# Nanobody substitutions against an ArsR/SmtB family transcription factor

Our target is a metalloregulator ArsR/SmtB family transcription factor.

Target sequence: MAAKQKSFNMERFFQALGDNTRLRLLNLMGDQELCVCYFVEILGQSQPKISRHLAYLRNAGIVTARRDGKWMHYRIVMPPNEGAAQVLQQMLQWFKEEKTMQADRAKLTKACCMPEKFGTLQGVPLPTPVNSFPILASR

Starting nanobody, numbered sequentially along the chain: EVQLVESGGGQVETGGSLRLSCQASGSVSSIKAIAWFRQRPGKEREFVATIPFDDDSLTYGSSVKGRFTISRDNAKSTVYLQMNSLKPEDTAVYYCYAGTAFSLSWGQGTQVTVSS

Modelled complex:
């Protein structure tokens, strides 16, 4: 077991959060694992641009990727640093008050619950819950 | 947080009918839609039907259209899936799925088996 929980890179963490597209990606993930296809559909940005932002978040230790055949899935990973984890949790709570974040989540809900209206998402795996990531479990 | 419990699964012969129930609890007032999905043996989960809570644009998967009907009883916080003219290819675990503004929740699933 590699112990490299070396010193947490606080600067990289906050730099990764300092971008509107990356905040919207985190908002869409929330407590779910999502295929990259949803990000492309909802944000209306190209897949290479979305993937670059996701790589930035992954390199900062904030998200992780899973390959499932031709699909790439992403989910938020709570950093082992308690302060950073609390920041992420409070940030996700804050997003619930923001109109842009609400609109993005509304599109995700429609895409997942009414997939016939989103032909570009036909056959795409549905989001799955991340049980080890309790957002606002005690509000 | 929303919890979903499916019931009504079982074994039925080809051509038969079953009615599945999805009972919601918890923050039920936050639900925007409930959908049914199914997972056939060896396959990915696929869309079956959805009922939005704030409009009446019901939708059905092409393989079940005309045979299945989704409906809702608000007093019981329950969504139903009436499945008629069942075929062996309808054999699957059926899941209900709820969307709120910031959460997506799955039920535990109920098995439906259609014998030849």
């Amino acid at each position: 077991m590699a112990a490299k929980q070396k010193s947490f890179n606080m600067e990289r963490f906050f730099q990764a959060l300092g971008d509107n597209t990356r905040l919207r990606l985190l908002n869409l993930m929330g407590d779910q694992e999502l295929c990259v296809c949803y990000f492309v559909e909802i944000l209306g940005q190209s897949q290479p641009k979305i993937s670059r932002h996701l790589a930035y978040l992954r390199n900062a230790g904030i998200v992780t990727a899973r390959r499932d055949g031709k699909w790439m899935h992403y989910r938020i990973v709570m950093p082992p640093n308690e302060g950073a984890a609390q920041v992420l949790q409070q940030m996700l709570q804050w997003f619930k008050e923001e109109k842009t974040m609400q609109a993005d989540r509304a599109k995700l809900t429609k895409a997942c619950c009414m997939p016939e209206k989103f032909g570009t998402l036909q056959g795409v795996p549905l989001p799955t819950p991340v049980n080890s990531f309790p957002i606002l479990a005690s509000r | 947080e929303v919890q979903l419990v499916e019931s009504g699964g079982g074994q039925v012969e080809t051509g038969g009918s079953l009615r599945l129930s999805c009972q919601a609890s918890g923050s039920v007032s936050s639900i925007k839609a409930i959908a049914w999905f199914r997972q056939r043996p060896g396959k990915e989960r696929e869309f079956v039907a959805t009922i939005p809570f704030d409009d009446d644009s019901l939708t059905y998967g092409s393989s079940v259209k005309g045979r299945f009907t989704i409906s809702r009883d608000n007093a019981k916080s329950t969504v139903y899936l009436q499945m008629n003219s069942l075929k062996p290819e309808d054999t699957a675990v059926y899941y209900c799925y709820a969307g709120t503004a910031f959460s997506l929740s799955w039920g535990q699933g109920t098995q439906v088996t259609v014998s030849s």

Every structure and outcome here is a computer prediction, and none is a laboratory measurement.

1. We begin with L104F, in CDR3, and predicted binding is about the same. The nanobody's Leu104 rests against target Gln32, Leu108, Cys112 and Pro127. Phenylalanine keeps these neighbours and adds target Thr109, but loses a backbone hydrogen bond to Gln32, so gain and loss may cancel. The starting design remains the running best.

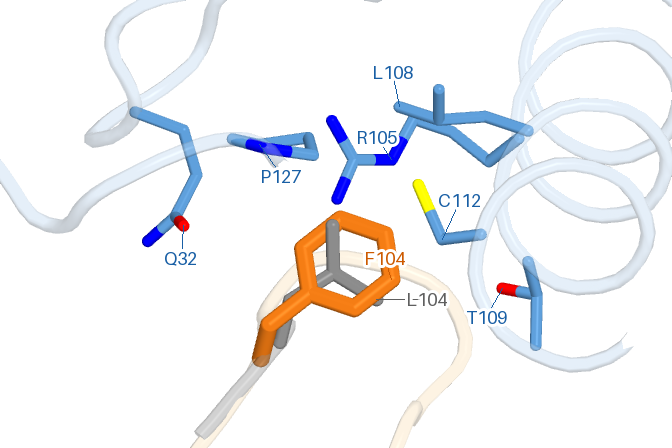
L104F beside target Gln32, Leu108, Cys112 and Pro127, with the old side chain gray, the new one orange and target residues blue. Dashes in these pictures mark polar contacts in a single prediction; some don't hold up in repeat predictions, and the text doesn't count them.

2. With Y97G, also in CDR3, predicted affinity falls sharply. The tyrosine lies against target Cys112 and Cys113, and glycine has no side chain to put in its place. The mutant cannot be placed reliably on the target, which suggests that the ring helps seat the nanobody. We keep Tyr97.

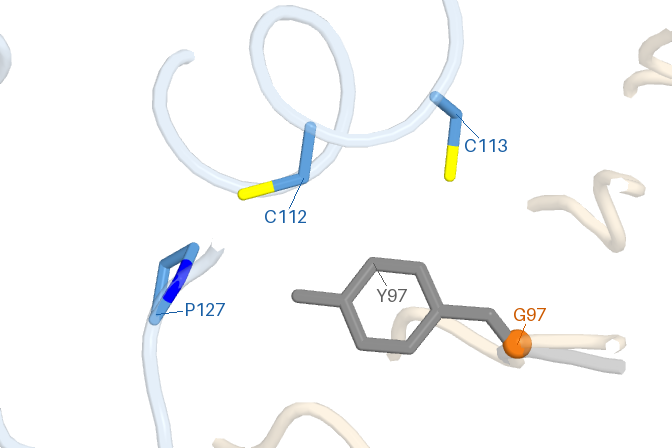
Y97G with target Cys112, Cys113 and Pro127.

3. The mutant S57Q/S103D leaves predicted affinity essentially unchanged. In CDR2, Gln57 loses serine's hydrogen bond to target Lys117, while CDR3 position 103 only grazes target Arg105 either way. Elsewhere, the nanobody's Asp56 gains salt bridges to target Lys110 and Lys117, and its Leu104 loses the backbone bond to target Gln32. It looks like an even trade, and neither substitution is kept.

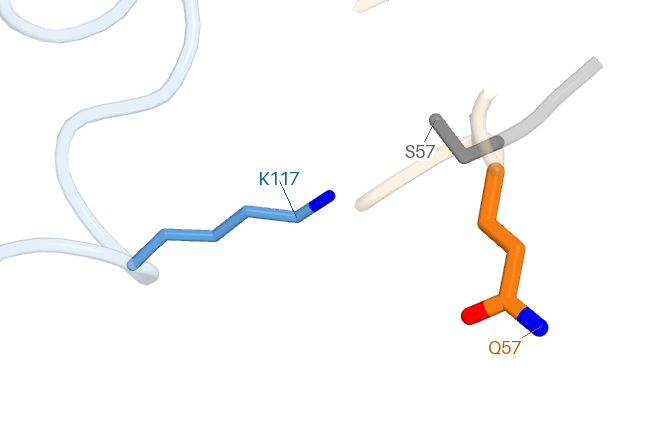
S57Q next to target Lys117.

4. For G99N, predicted binding is much weaker. This CDR3 glycine just brushes target Thr109 and Cys113, yet with asparagine there is no dependable binding arrangement. Perhaps there is no room for the side chain, or the loop needs a backbone shape that glycine adopts more easily. Gly99 stays.

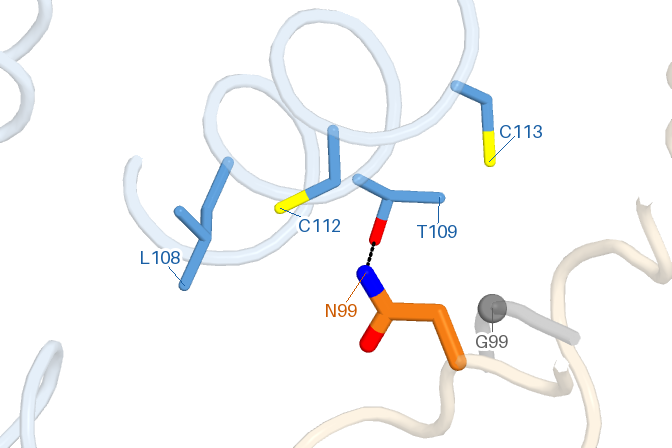
G99N near target Leu108, Thr109, Cys112 and Cys113.

5. Next comes P52F/F102W/L104F, and predicted affinity rises. In CDR2, proline touches only target Met114, whereas Phe52 also reaches Lys110 and Cys113. In CDR3, Trp102 exchanges target Phe95 for Met101 while keeping Lys96, Gln102 and Arg105. The nanobody also gains a backbone hydrogen bond from Ser62 to target Glu116 and loses Ser57's bond to target Lys117. Larger rings plausibly bury more surface, but we cannot divide the credit, beyond recalling that L104F alone is neutral. This mutant becomes the running best.

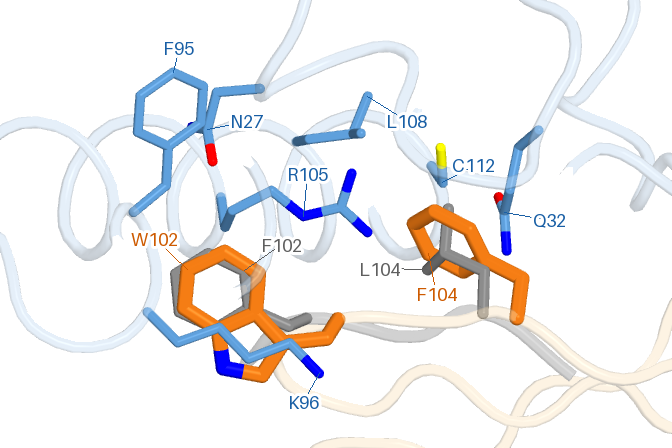
F102W and L104F among target Gln32, Phe95, Lys96, Arg105, Leu108 and Cys112.

6. Adding A101L makes predicted binding stronger. The CDR3 alanine offers only a backbone hydrogen bond to target Arg105. Leucine preserves it and lays its side chain against Gln102, Arg105 and Ala106 on the target helix. Even polar residues have nonpolar carbon stretches, and covering these probably explains the gain. We carry Leu101 forward.

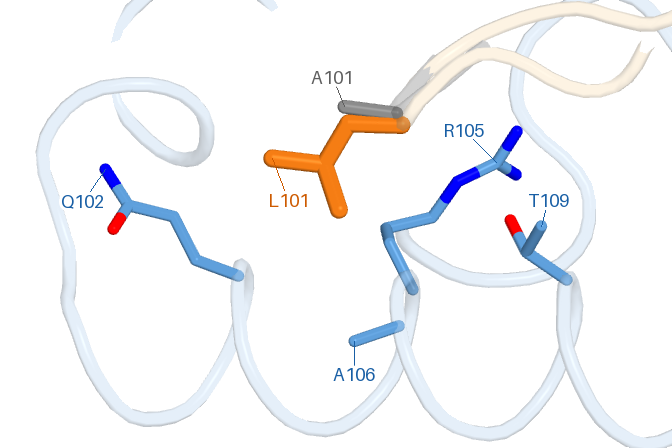
A101L alongside target Gln102, Arg105, Ala106 and Thr109.

7. With A33F/T59H, predicted affinity rises. In CDR1, alanine meets only target Cys113, while Phe33 spans Thr109, Cys112 and Cys113. In CDR2, His59 retains threonine's contact with target Met114 and adds packing and a hydrogen bond to Glu116. CDR3 adjusts too: Tyr97 and Phe104 leave target Cys112, Thr100 loses its bond to target Thr109, and Tyr97 and Trp102 gain hydrogen bonds to target Pro127 and Gln32, respectively. Either substitution could be responsible, and both enter the running best.

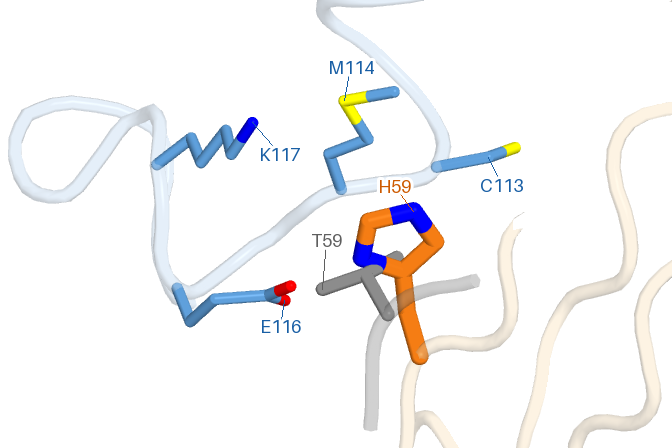
T59H with target Cys113, Met114, Glu116 and Lys117.

8. Predicted binding is far weaker for S57I/Y97W. The nanobody's position 57 makes no lasting contact before or after. Trp97 touches target Cys112, Cys113, Leu126 and Pro127, but lacks tyrosine's hydrogen bond to the Pro127 backbone. That loss, or the extra bulk, may outweigh the broader contact, although Ile57 could contribute. We keep neither.

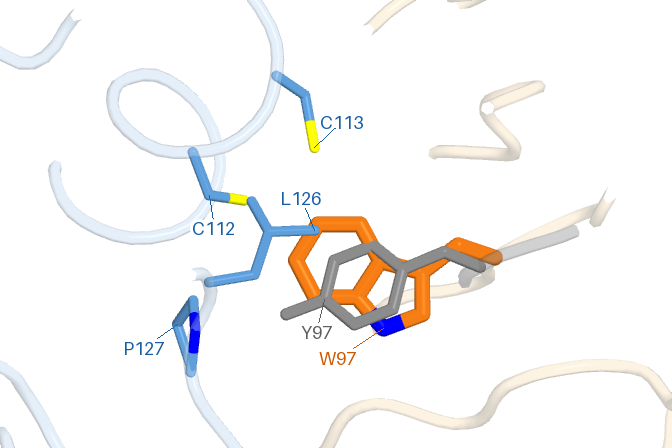
Y97W among target Cys112, Cys113, Leu126 and Pro127.

9. The substitution L101W makes predicted affinity fall steeply. Tryptophan keeps the backbone bond to target Arg105, but trades leucine's contact with target Ala106 for Lys96. Its nanobody neighbour Trp102 loses target Gln102 and the bond to Gln32, meeting Gly30 and Leu136 instead. Adjacent bulky rings seem to shift the loop, and Leu101 stays.

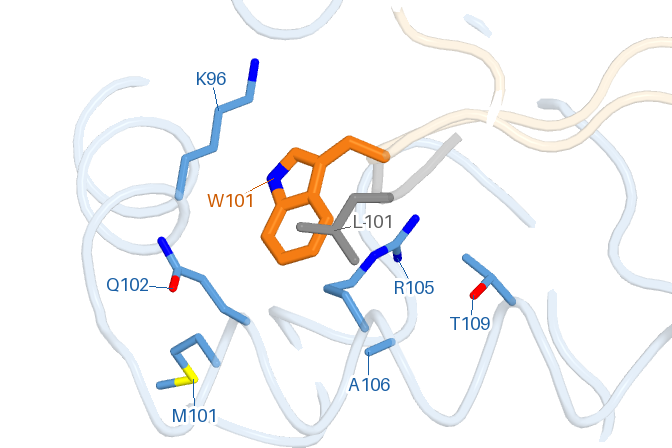
L101W near target Lys96, Gln102, Arg105 and Ala106.

10. F104L restores the original leucine, and predicted binding is much weaker. The side chain still touches target Gln32 and Pro127 but misses Leu108. The nanobody's Tyr97 also loses target Leu126, and its Trp102 loses the bond to target Gln32. Leucine and phenylalanine are interchangeable in the starting design, so the ring's value apparently depends on the substitutions around it. We retain Phe104.

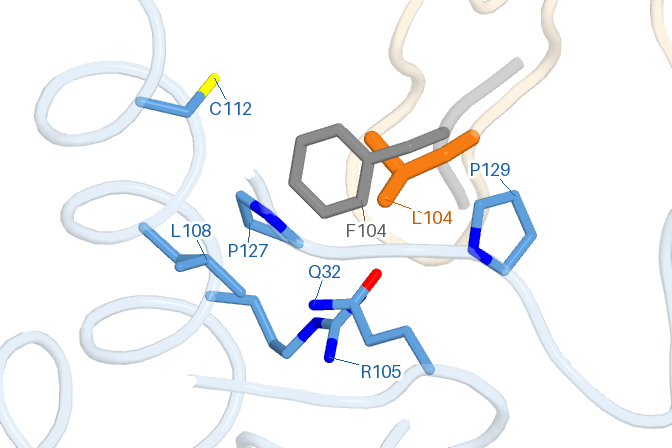
F104L beside target Gln32, Leu108, Cys112 and Pro127.

11. For the CDR2 pair F52L/H59R, predicted affinity falls a long way. Leu52 lacks the ring's contact with target Lys110. Arg59 forms a salt bridge with target Glu116, but its packing moves from Met114 and Glu116 to Pro115. The nanobody's Thr50 and Tyr97 both lose their hold on target Cys113. The new charge pair apparently cannot repay these losses, and the running best stands.

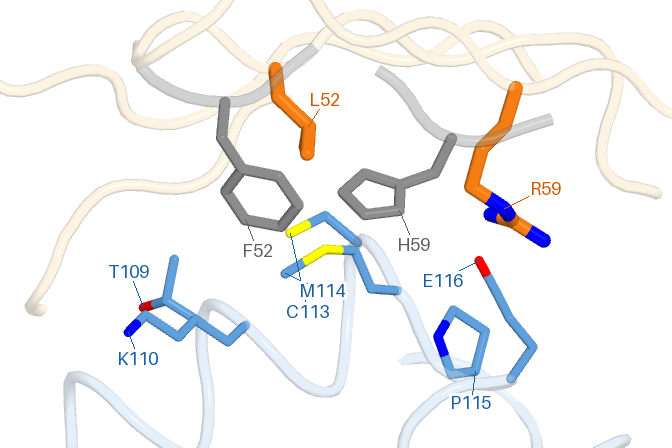
F52L and H59R with target Lys110, Cys113, Met114, Pro115 and Glu116.

12. In CDR1, F33W gives far weaker predicted binding. Tryptophan keeps phenylalanine's contacts with target Thr109, Cys112 and Cys113, and even adds hydrogen bonds to Thr109. However, the nanobody's Tyr97 loses target Cys113, and its Trp102 loses the bond to target Gln32. The local contacts do not explain the drop, though the larger ring may crowd its neighbours. Phe33 stays.

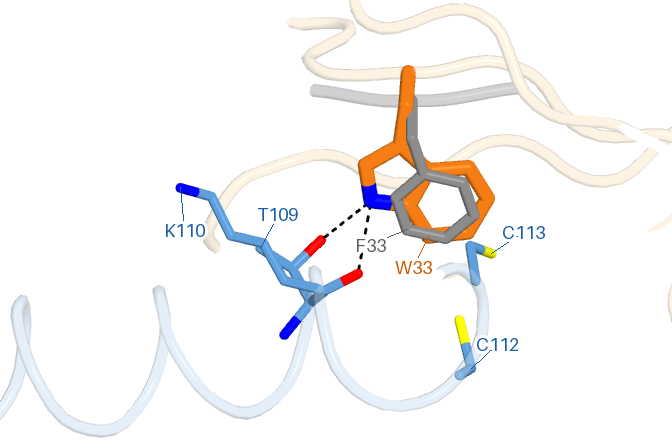
F33W against target Thr109, Lys110, Cys112 and Cys113.

13. Now take Y97W/T100S/F104T, all in CDR3: predicted affinity falls sharply. In the running best, Tyr97 and Phe104 both engage target Pro127, while Thr100 hardly reaches target Thr109. The mutant has no trustworthy placement, so we cannot read its contacts. Changing both aromatic residues is a plausible cause, and we set the mutant aside.

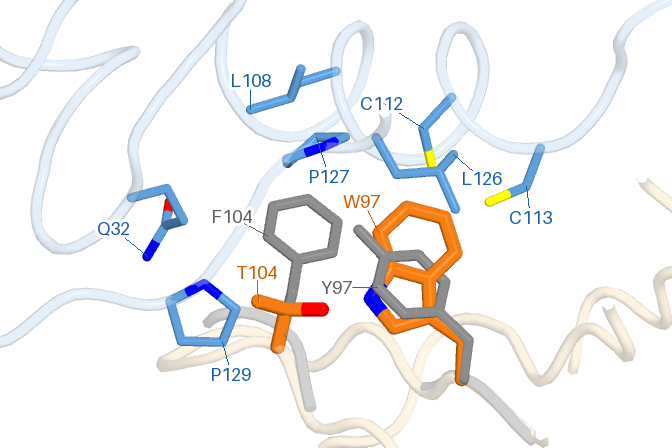
Y97W and F104T, laid onto the earlier design's pose, near target Gln32, Leu108, Cys113, Leu126 and Pro127.

14. With T50I/F104Y, predicted binding is much weaker. In CDR2, isoleucine touches target Cys113 but has no hydroxyl to repeat threonine's hydrogen bond to its backbone. Nearby, the nanobody's Phe47 and Phe52 lose target Pro115 and Cys113, respectively, and its His59 loses the bond to target Glu116. Tyr104 keeps phenylalanine's partners, which points toward T50I without isolating it. Neither is carried forward.

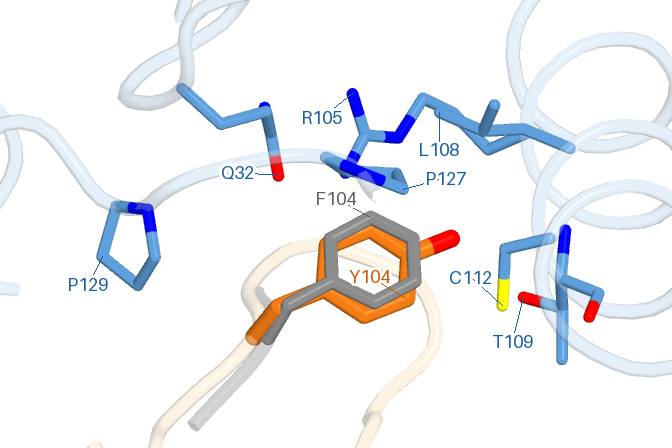
F104Y among target Gln32, Leu108, Cys112 and Pro127.

15. Predicted affinity falls heavily with Y97V. Tyrosine reaches target Cys113 and Leu126 and bonds to the Pro127 backbone, whereas valine makes no persistent contact. The nanobody's Phe104 picks up target Cys112, but its Trp102 loses the bond to target Gln32. A short hydrophobic side chain seems unable to span this gap, so Tyr97 remains.

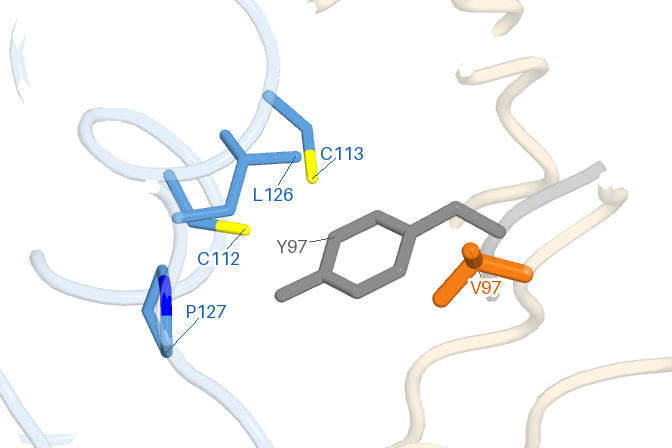
Y97V with target Cys112, Cys113, Leu126 and Pro127.

16. The mutant F52S/W102L shows far weaker predicted binding. It removes the CDR2 ring that covers target Lys110, Cys113 and Met114, along with the CDR3 ring against target Lys96, Gln102 and Arg105. No reliable bound structure emerges. Lost packing is the likely reason, though we cannot separate the substitutions, and we keep neither.

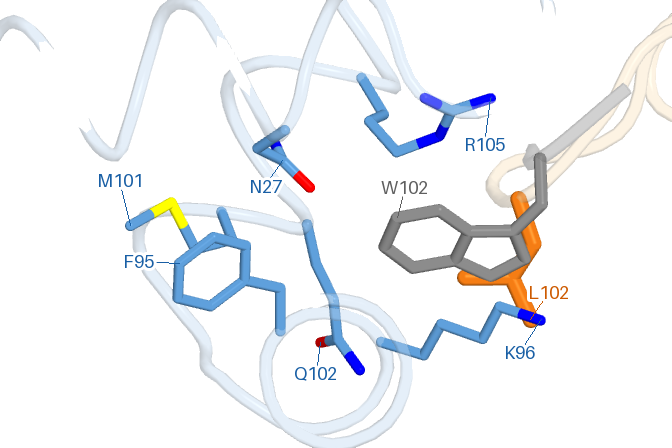
W102L near target Phe95, Lys96, Met101, Gln102 and Arg105.

The best design overall is therefore mutant 7, which carries A33F/P52F/T59H/A101L/F102W/L104F. Its predicted binding is much stronger than that of the starting design, and its interface is modelled with confidence.

Final nanobody: EVQLVESGGGQVETGGSLRLSCQASGSVSSIKFIAWFRQRPGKEREFVATIFFDDDSLHYGSSVKGRFTISRDNAKSTVYLQMNSLKPEDTAVYYCYAGTLWSFSWGQGTQVTVSS

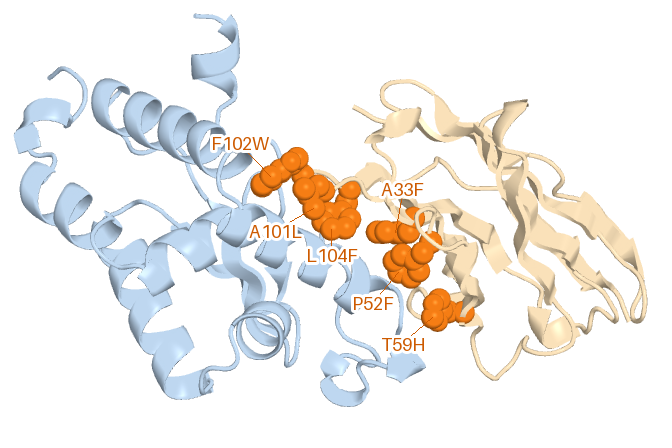
The whole final complex, with the target pale blue, the nanobody pale orange and the side chains that differ from the start as orange spheres.

So what does this target want? The predictions favor aromatic and hydrophobic cover along its helical surface from Gln102 to Cys113. On the nanobody, that means Phe33 and Phe52 around target Cys113, Leu101 and Trp102 around target Arg105, and Phe104 against target Gln32, Leu108 and Pro127. The framework adds Phe37 and Trp106 on target Leu126, and Phe47 on target Pro115.

They also favor well-placed polar groups. The nanobody's Thr50 and Tyr97 bond to the target backbone at Cys113 and Pro127, its His59 bonds to target Glu116, and its Asp54 forms a salt bridge with target Lys110.

The predictions argue against replacing the nanobody's Tyr97, putting asparagine at Gly99, or shrinking the rings of the finished interface. Size has limits as well: tryptophan at nanobody position 33 or 101 makes predicted binding much weaker. The favored side chain covers its own patch while leaving its neighbours' contacts largely intact.